User: Which surface does this minibinder cover on its target, the [ribosomal protein bS18]-alanine N-acetyltransferase from Bacillota?

Target: MVLNQQYIIRRMTDQDLDQIMRIEHESFAIPWSRESYQSELRNHFATYLVCDVEGEVVGYGGIWVVFEEAHITNIAIAESFRSKGLGRALMQALEDVAHKKRALRVVLEVRPSNLIARNLYESLGYVITGERKHYYVDDGEDALIMTKFLF

Starting binder: SPILSLEELIAKLRELQELIIEAMMDGDGKSVNEYAKEYFSLARQARKRYGYSPNGDDDDEDADDVDYSDLARR

Here is the predicted structure of the unmutated complex.
């Protein structure tokens, strides 16, 4: 299913943080603080993007590029806008950032139980390369480490 | 401090990359701050002394002002 409304993907700004924090709190059991996102905006190796639908922020994601490795820090879509291709669009924009910064791989963590996200990442060319035991603080679920190799 | 060769600088930058990512995954913002400052210091040496930039010219920007004290695990 694809979103019928016009959207853009643009850089996150401080003015987005009220809307970001609302999505953050509905999306993560242990949400980051507003101050953490403000720090991300000052971090020169971090890039944060938002998905903007007619002036409304409906999703966001971030990536750190340090030397040859890029790491997706988070990605979230507002519940009412999920399953419309926006997660794929944000991932592809973050990967473009990594490519432009000459990263050789993009790495992320995902819950084994999150089949929707895993299927998306696999469709984008991510493969499982490891795990971290008891990674998620809320329920102790392991994290799968998934990697997409770039050139 | 001794003057590092480019090869030594690259090896240290790769080590710091791993430490930064691991600290971020662990929600250890204090370590992220510490390792990032060292990373950017060594990256400046590599650029200034050898003309080398790990991620191109855009990666030469100073990031000494990062503060991840509030970082939490995902």
């Amino acid at each position: 299913m694809v979103l019928n409304q016009q959207y853009i993907i643009r850089r996150m700004t401080d003015q987005d943080l009220d809307q970001i924090m609302r999505i953050e709190h509905e999306s993560f059991a242990i949400p980051w603080s507003r101050e953490s996102y403000q720090s991300e905006l000052r971090n020169h190796f971090a890039t944060y993007l938002v998905c903007d639908v007619e002036g409304e922020v409906v999703g966001y994601g971030g990536i750190w590029v340090v030397f040859e490795e890029a790491h997706i820090t988070n990605i979230a879509i507002a519940e009412s806008f999920r399953s419309k291709g926006l997660g794929r669009a944000l991932m592809q924009a973050l990967e473009d950032v990594a490519h432009k910064k000459r990263a050789l791989r993009v790495v992320l963590e995902v819950r084994p139980s999150n089949l929707i996200a895993r299927n998306l990442y696999e469709s984008l060319g991510y493969v499982i390369t490891g795990e971290r035991k008891h990674y998620y603080v809320d329920d102790g679920e392991d994290a799968l480490i998934m990697t997409k190799f770039l050139f | 401090s001794p003057i590092l060769s480019l090869e030594e600088l690259i090896a240290k930058l790769r080590e710091l990359q791993e430490l930064i990512i691991e600290a971020m995954m662990d929600g250890d913002g204090k370590s992220v701050n510490e390792y990032a400052k060292e990373y950017f210091s060594l990256a400046r040496q590599a650029r200034k002394r050898y003309g080398y930039s790990p991620n191109g010219d855009d990666d030469d920007e100073d990031a000494d002002d990062v503060d991840y004290s509030d970082l939490a695990r995902r």

Expert: It covers a patch of strands and loops rich in aromatic side chains and bordered by charged ones. All structures and effects here are computed, not measured, with outcomes drawn from comparing the scores of predicted interfaces.

User: What do M24→R in helix 1 and Y52→W in a loop do?

Expert: Predicted affinity is far higher, making this variant the current lead. Arginine keeps methionine's contact with target W64 and also reaches T73, while tryptophan replaces tyrosine against target F67. Binder Q17 gains hydrogen bonds to the target backbone at E68 and E69. Neither mutation can be credited alone.

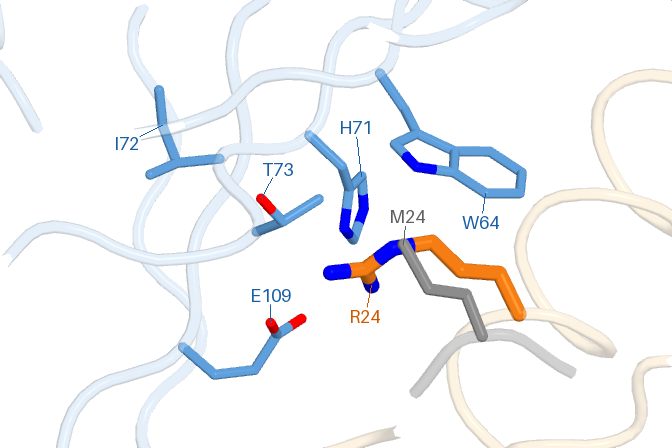
M24→R near target W64, T73 and E109, with the old side chain gray, the new orange and target residues blue. The close-ups each come from a single predicted structure, whose polar contacts are dashed; the text follows the consensus of the predictions, so the two can differ.

User: And I20→L with Y68→Q?

Expert: They are predicted to diminish binding sharply. In the current lead, helix 1's I20 nestles against target F45, W64 and V66, while loop residue Y68 touches target F45 and W64 and hydrogen-bonds to N43. The variant cannot be placed reliably, so disrupted hydrophobic packing is only an inference.

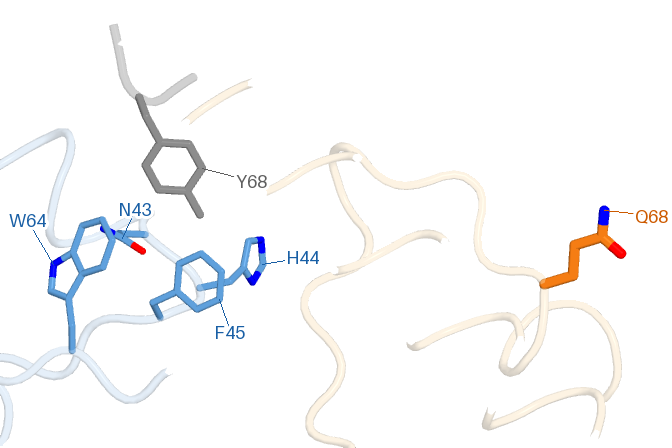
Y68→Q overlaid on the earlier pose, near target N43, F45 and W64.

User: What about I10→V in helix 1?

Expert: Predicted affinity is lower. Both side chains meet target F67, but the smaller valine probably covers the ring less fully.

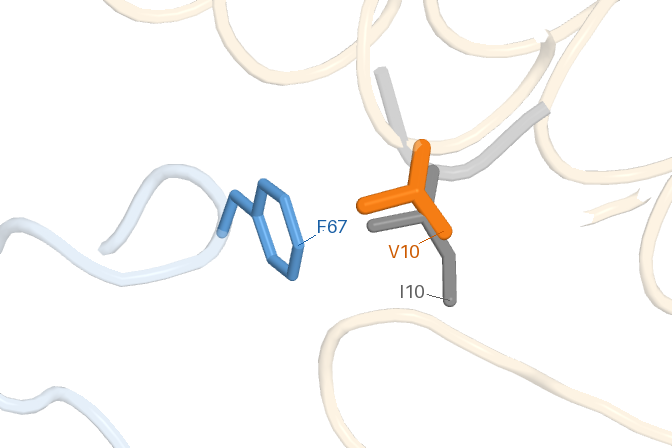
I10→V beside target F67.

User: How do I21→N and N55→Y fare?

Expert: The pair is far inferior by the score. Helix 1's I21 rests on target V66 and E69, and loop residue N55 hydrogen-bonds to the target backbone at F67 and K101. No dependable arrangement emerges for the variant; added polarity at 21 or bulk at 55 could be responsible.

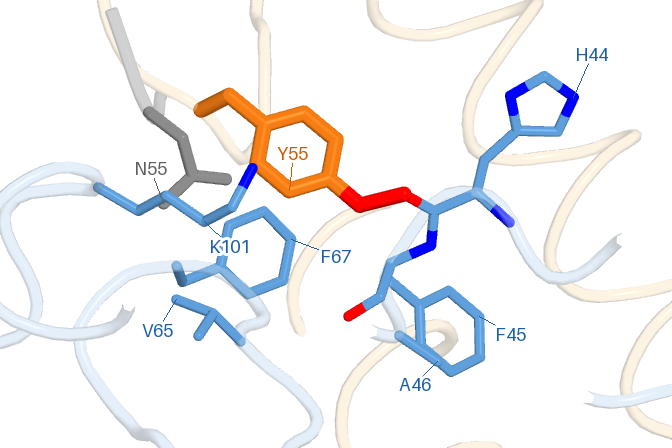
N55→Y near target F45, F67 and K101.

User: What happens with M25→R in helix 1?

Expert: Predicted affinity is much lower. Methionine lies against target H71, E109, R132 and Y135. Arginine retains only R132, bringing like charges together, so repulsion and lost packing probably both contribute.

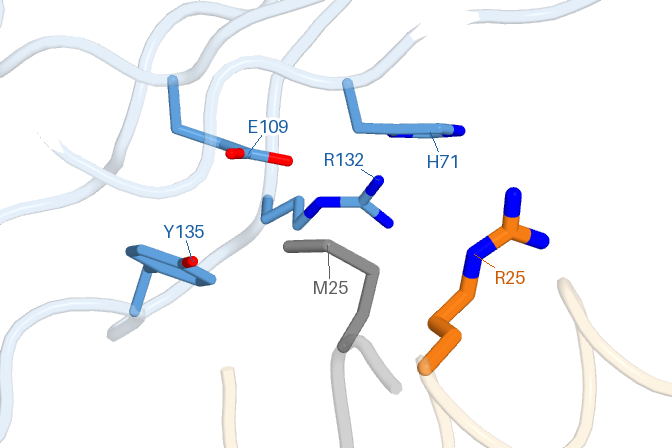
M25→R among target H71, E109, R132 and Y135.

User: And Y39→L with V66→E on the binder?

Expert: This variant is predicted to diminish binding greatly. Helix 2's Y39 contacts target F45, V66 and F67, with a hydrogen bond to the F67 backbone that leucine's side chain cannot make. The binder's own V66, in a loop, touches target H44. The variant's placement is too uncertain to give new contacts.

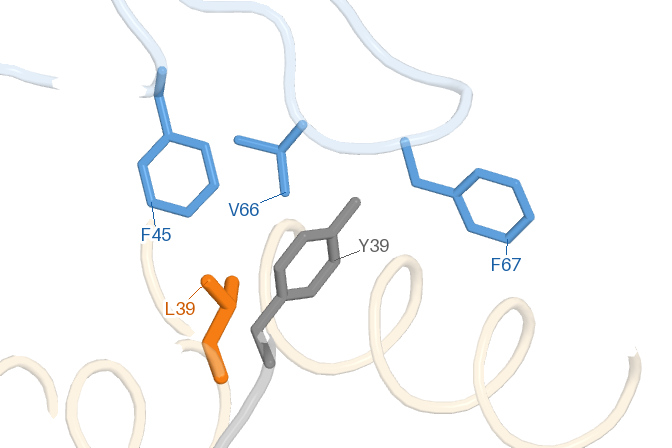
Y39→L overlaid on the earlier pose, near target F45, V66 and F67.

User: What does Q17→R in helix 1 do?

Expert: It is far inferior by the score. Arginine forms a salt bridge with target E68, but gives up glutamine's backbone hydrogen bonds and approaches the target's positive R105. Binder E18 loses its salt bridge to R105, and binder I21 and Y68 lose some packing, suggesting that the long, charged side chain unsettles the interface.

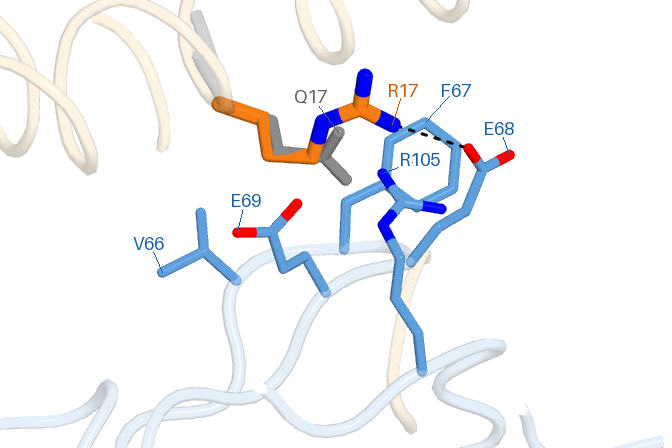
Q17→R near target E68, E69 and R105.

User: How about R14→N with A72→L?

Expert: Predicted affinity is far lower. Position 14 in helix 1 still touches target F67 but loses its salt bridge to E68, while loop position 72 stays against target W32. The missing charge pair is a plausible cause.

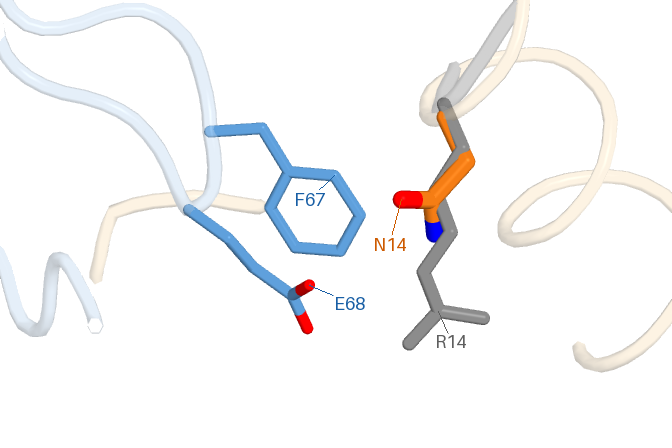
R14→N beside target F67 and E68.

User: And I21→F?

Expert: It is predicted to boost binding, and joins R24 and W52 in the current lead. Phenylalanine keeps isoleucine's contacts with target V66 and E69 and adds W64, A70 and H71. The broad ring seems to fill this strand surface better, although binder Y68 loses touch with target W64.

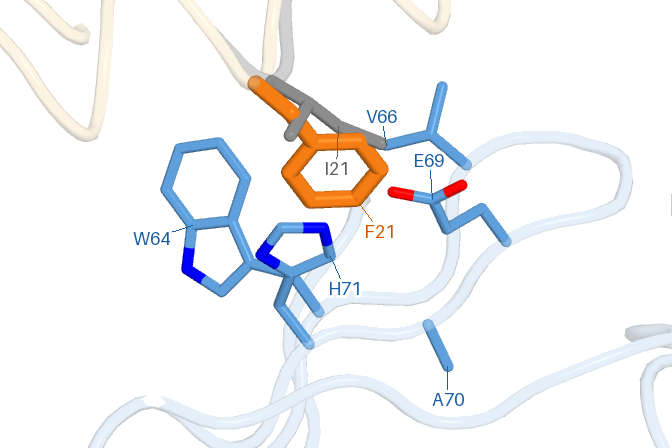
I21→F against target W64, V66, E69, A70 and H71.

User: What comes of F40→L with G56→D?

Expert: By the score, the variant is greatly inferior. Helix 2's F40 sits against target H44 and F45, while loop residue G56 only grazes target R102. The variant has no trustworthy placement; losing either the ring or glycine's flexibility might explain the drop.

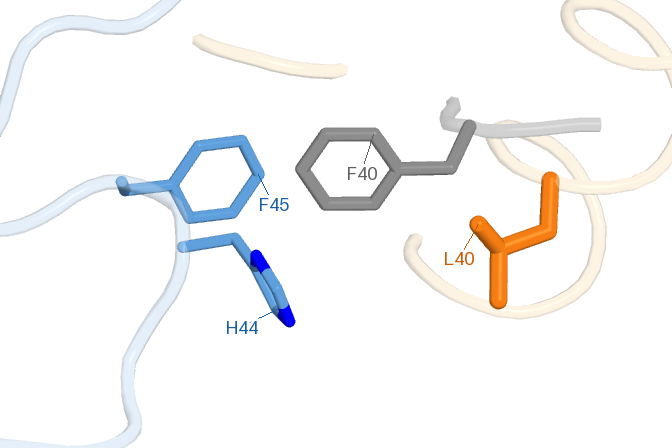
F40→L overlaid on the earlier pose, beside target H44 and F45.

User: What about R73→K in the tail?

Expert: Predicted affinity is about the same, so the current lead stays. Arginine leans on target Y135 and hydrogen-bonds to its backbone, whereas lysine merely brushes target I30 and W32. Binder D57 also loses its salt bridge with target K101, so these contacts appear dispensable.

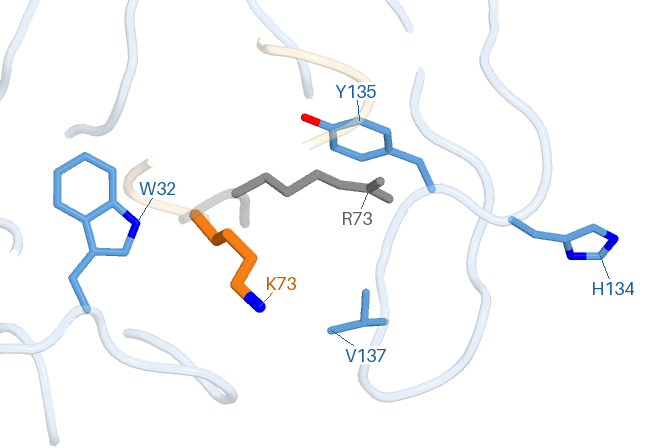
R73→K near target W32 and Y135.

User: And A36→L in helix 2?

Expert: This mutation is predicted to diminish binding severely. Alanine fits against target F45, and with leucine the binder finds no reliable position. There is probably too little room for a larger side chain.

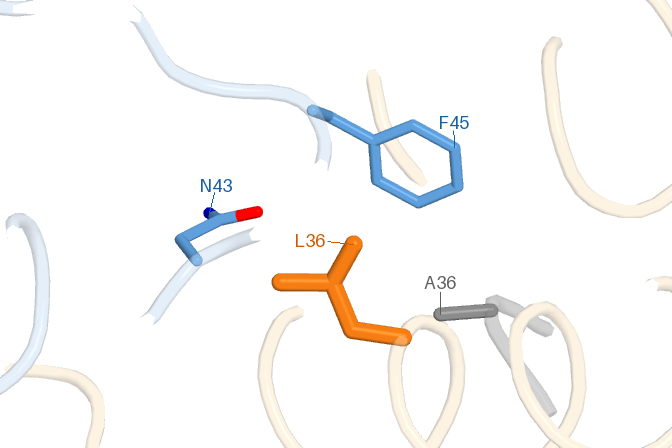
A36→L near target N43 and F45.

User: How do F40→N and A63→D compare?

Expert: Predicted affinity is much lower. Position 40 keeps target H44 but loses F45, while position 63 in helix 3 still touches H44. Binder I10 leaves target F67, and binder Q17 trades its hydrogen bonds for one to the target's V66 backbone. Binder R24 gains one to the target's I72 backbone. Lost aromatic packing may matter, but neither mutation is isolated.

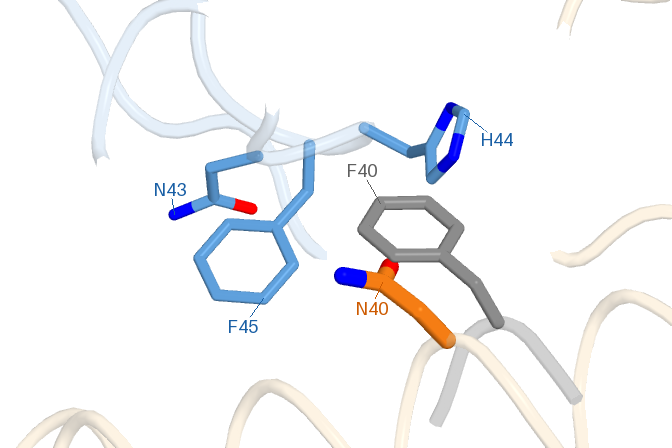
F40→N near target H44 and F45, with the old binder overlaid on the new pose.

User: What of R14→M with F21→L?

Expert: Together they are far inferior by the score. Methionine touches target F67 but cannot form the E68 salt bridge, and leucine misses target W64 and A70. Binder D57 and A63 lose contacts too. Either mutation could contribute.

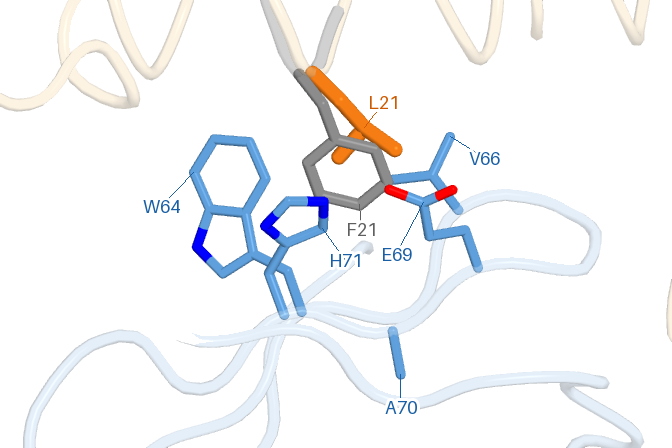
F21→L near target W64, V66, A70 and H71.

User: And the loop mutation D57→E?

Expert: The score is essentially level, and the current lead keeps D57. Glutamate makes no lasting target contact, again suggesting that aspartate's salt bridge to target K101 adds little.

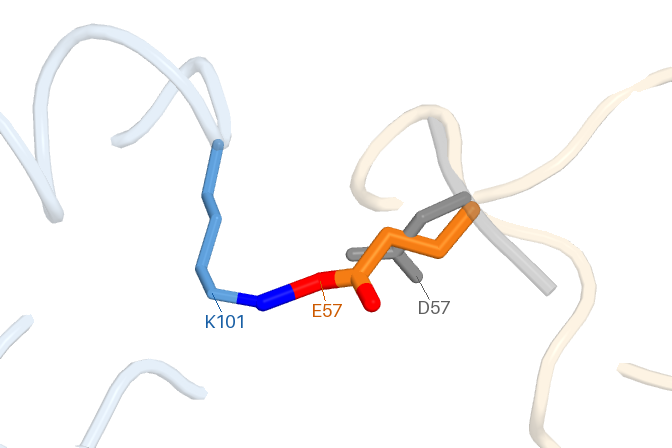
D57→E near target K101.

User: What does A72→L do alone?

Expert: Predicted affinity hardly changes, and the mutation is not kept. Leucine still meets target W32, though the backbone hydrogen bond disappears. Binder Y68 gains a hydrogen bond to target N43, while binder F40 leaves target H44. This points to R14→N as the costly half of the earlier pair, although the lead has since changed.

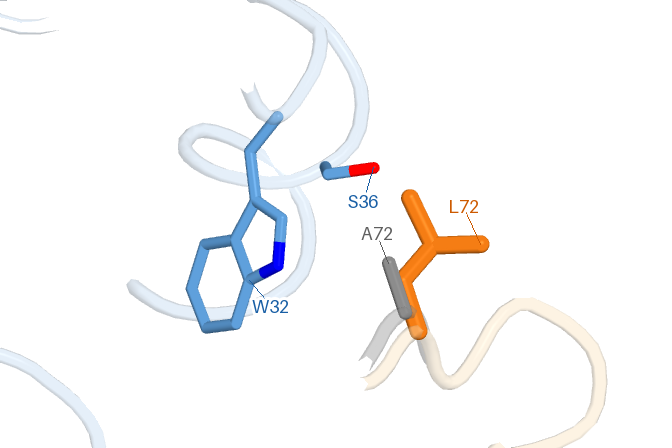
A72→L near target W32 and S36.

User: How about Q17→A with Y68→F?

Expert: The variant is comparable by the score, so the current lead stands. Alanine keeps only target V66, losing glutamine's hydrogen bonds, while phenylalanine stays on target N43 and exchanges F45 for W64. Those bonds may be dispensable, or the mutations may offset each other.

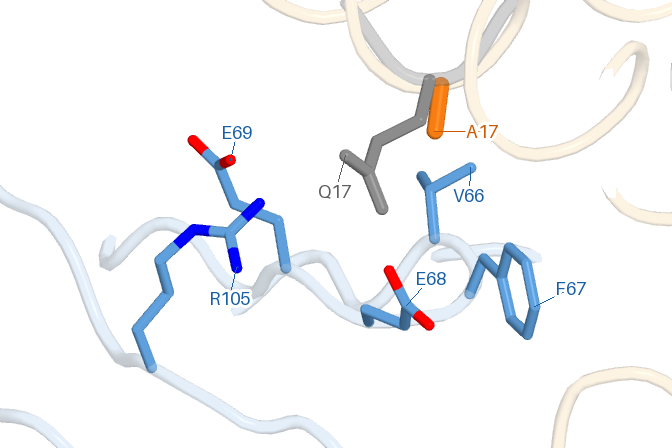
Q17→A near target V66, F67, E68 and E69.

User: Which design ranks highest overall?

Expert: The one carrying I21→F, M24→R and Y52→W. Its interface is confidently modelled, and its predicted affinity is far higher than the starting binder's.

Final binder: SPILSLEELIAKLRELQELIFEARMDGDGKSVNEYAKEYFSLARQARKRYGWSPNGDDDDEDADDVDYSDLARR

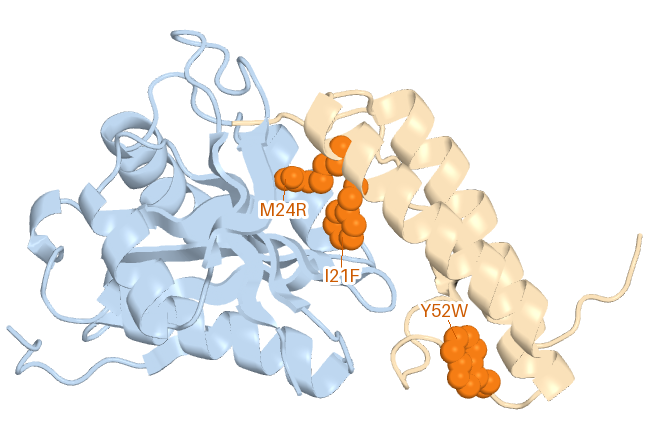
The final complex, with the target pale blue, the binder pale orange and side chains that differ from the start as orange spheres.

User: What does this target want from a binder?

Expert: The predictions favor close hydrophobic packing over target F45, W64, V66, F67 and H71. On binder helix 1, that means isoleucine at 10, an aromatic ring at 21 and methionine at 25, with arginine at 14 to pair with target E68. Binder R24 and W52 are favored as a pair. Helix 2 does best with a small residue at 36 and apparently with aromatics at 39 and 40, though support for those rings, as for binder I20 and N55, comes only from paired mutations.

The predictions disfavor arginine at binder 17 or 25, near target R105 and R132, as well as bulk at binder 36. Binder loop positions 57, 72 and 73 tolerate the replacements tried, without gaining from them.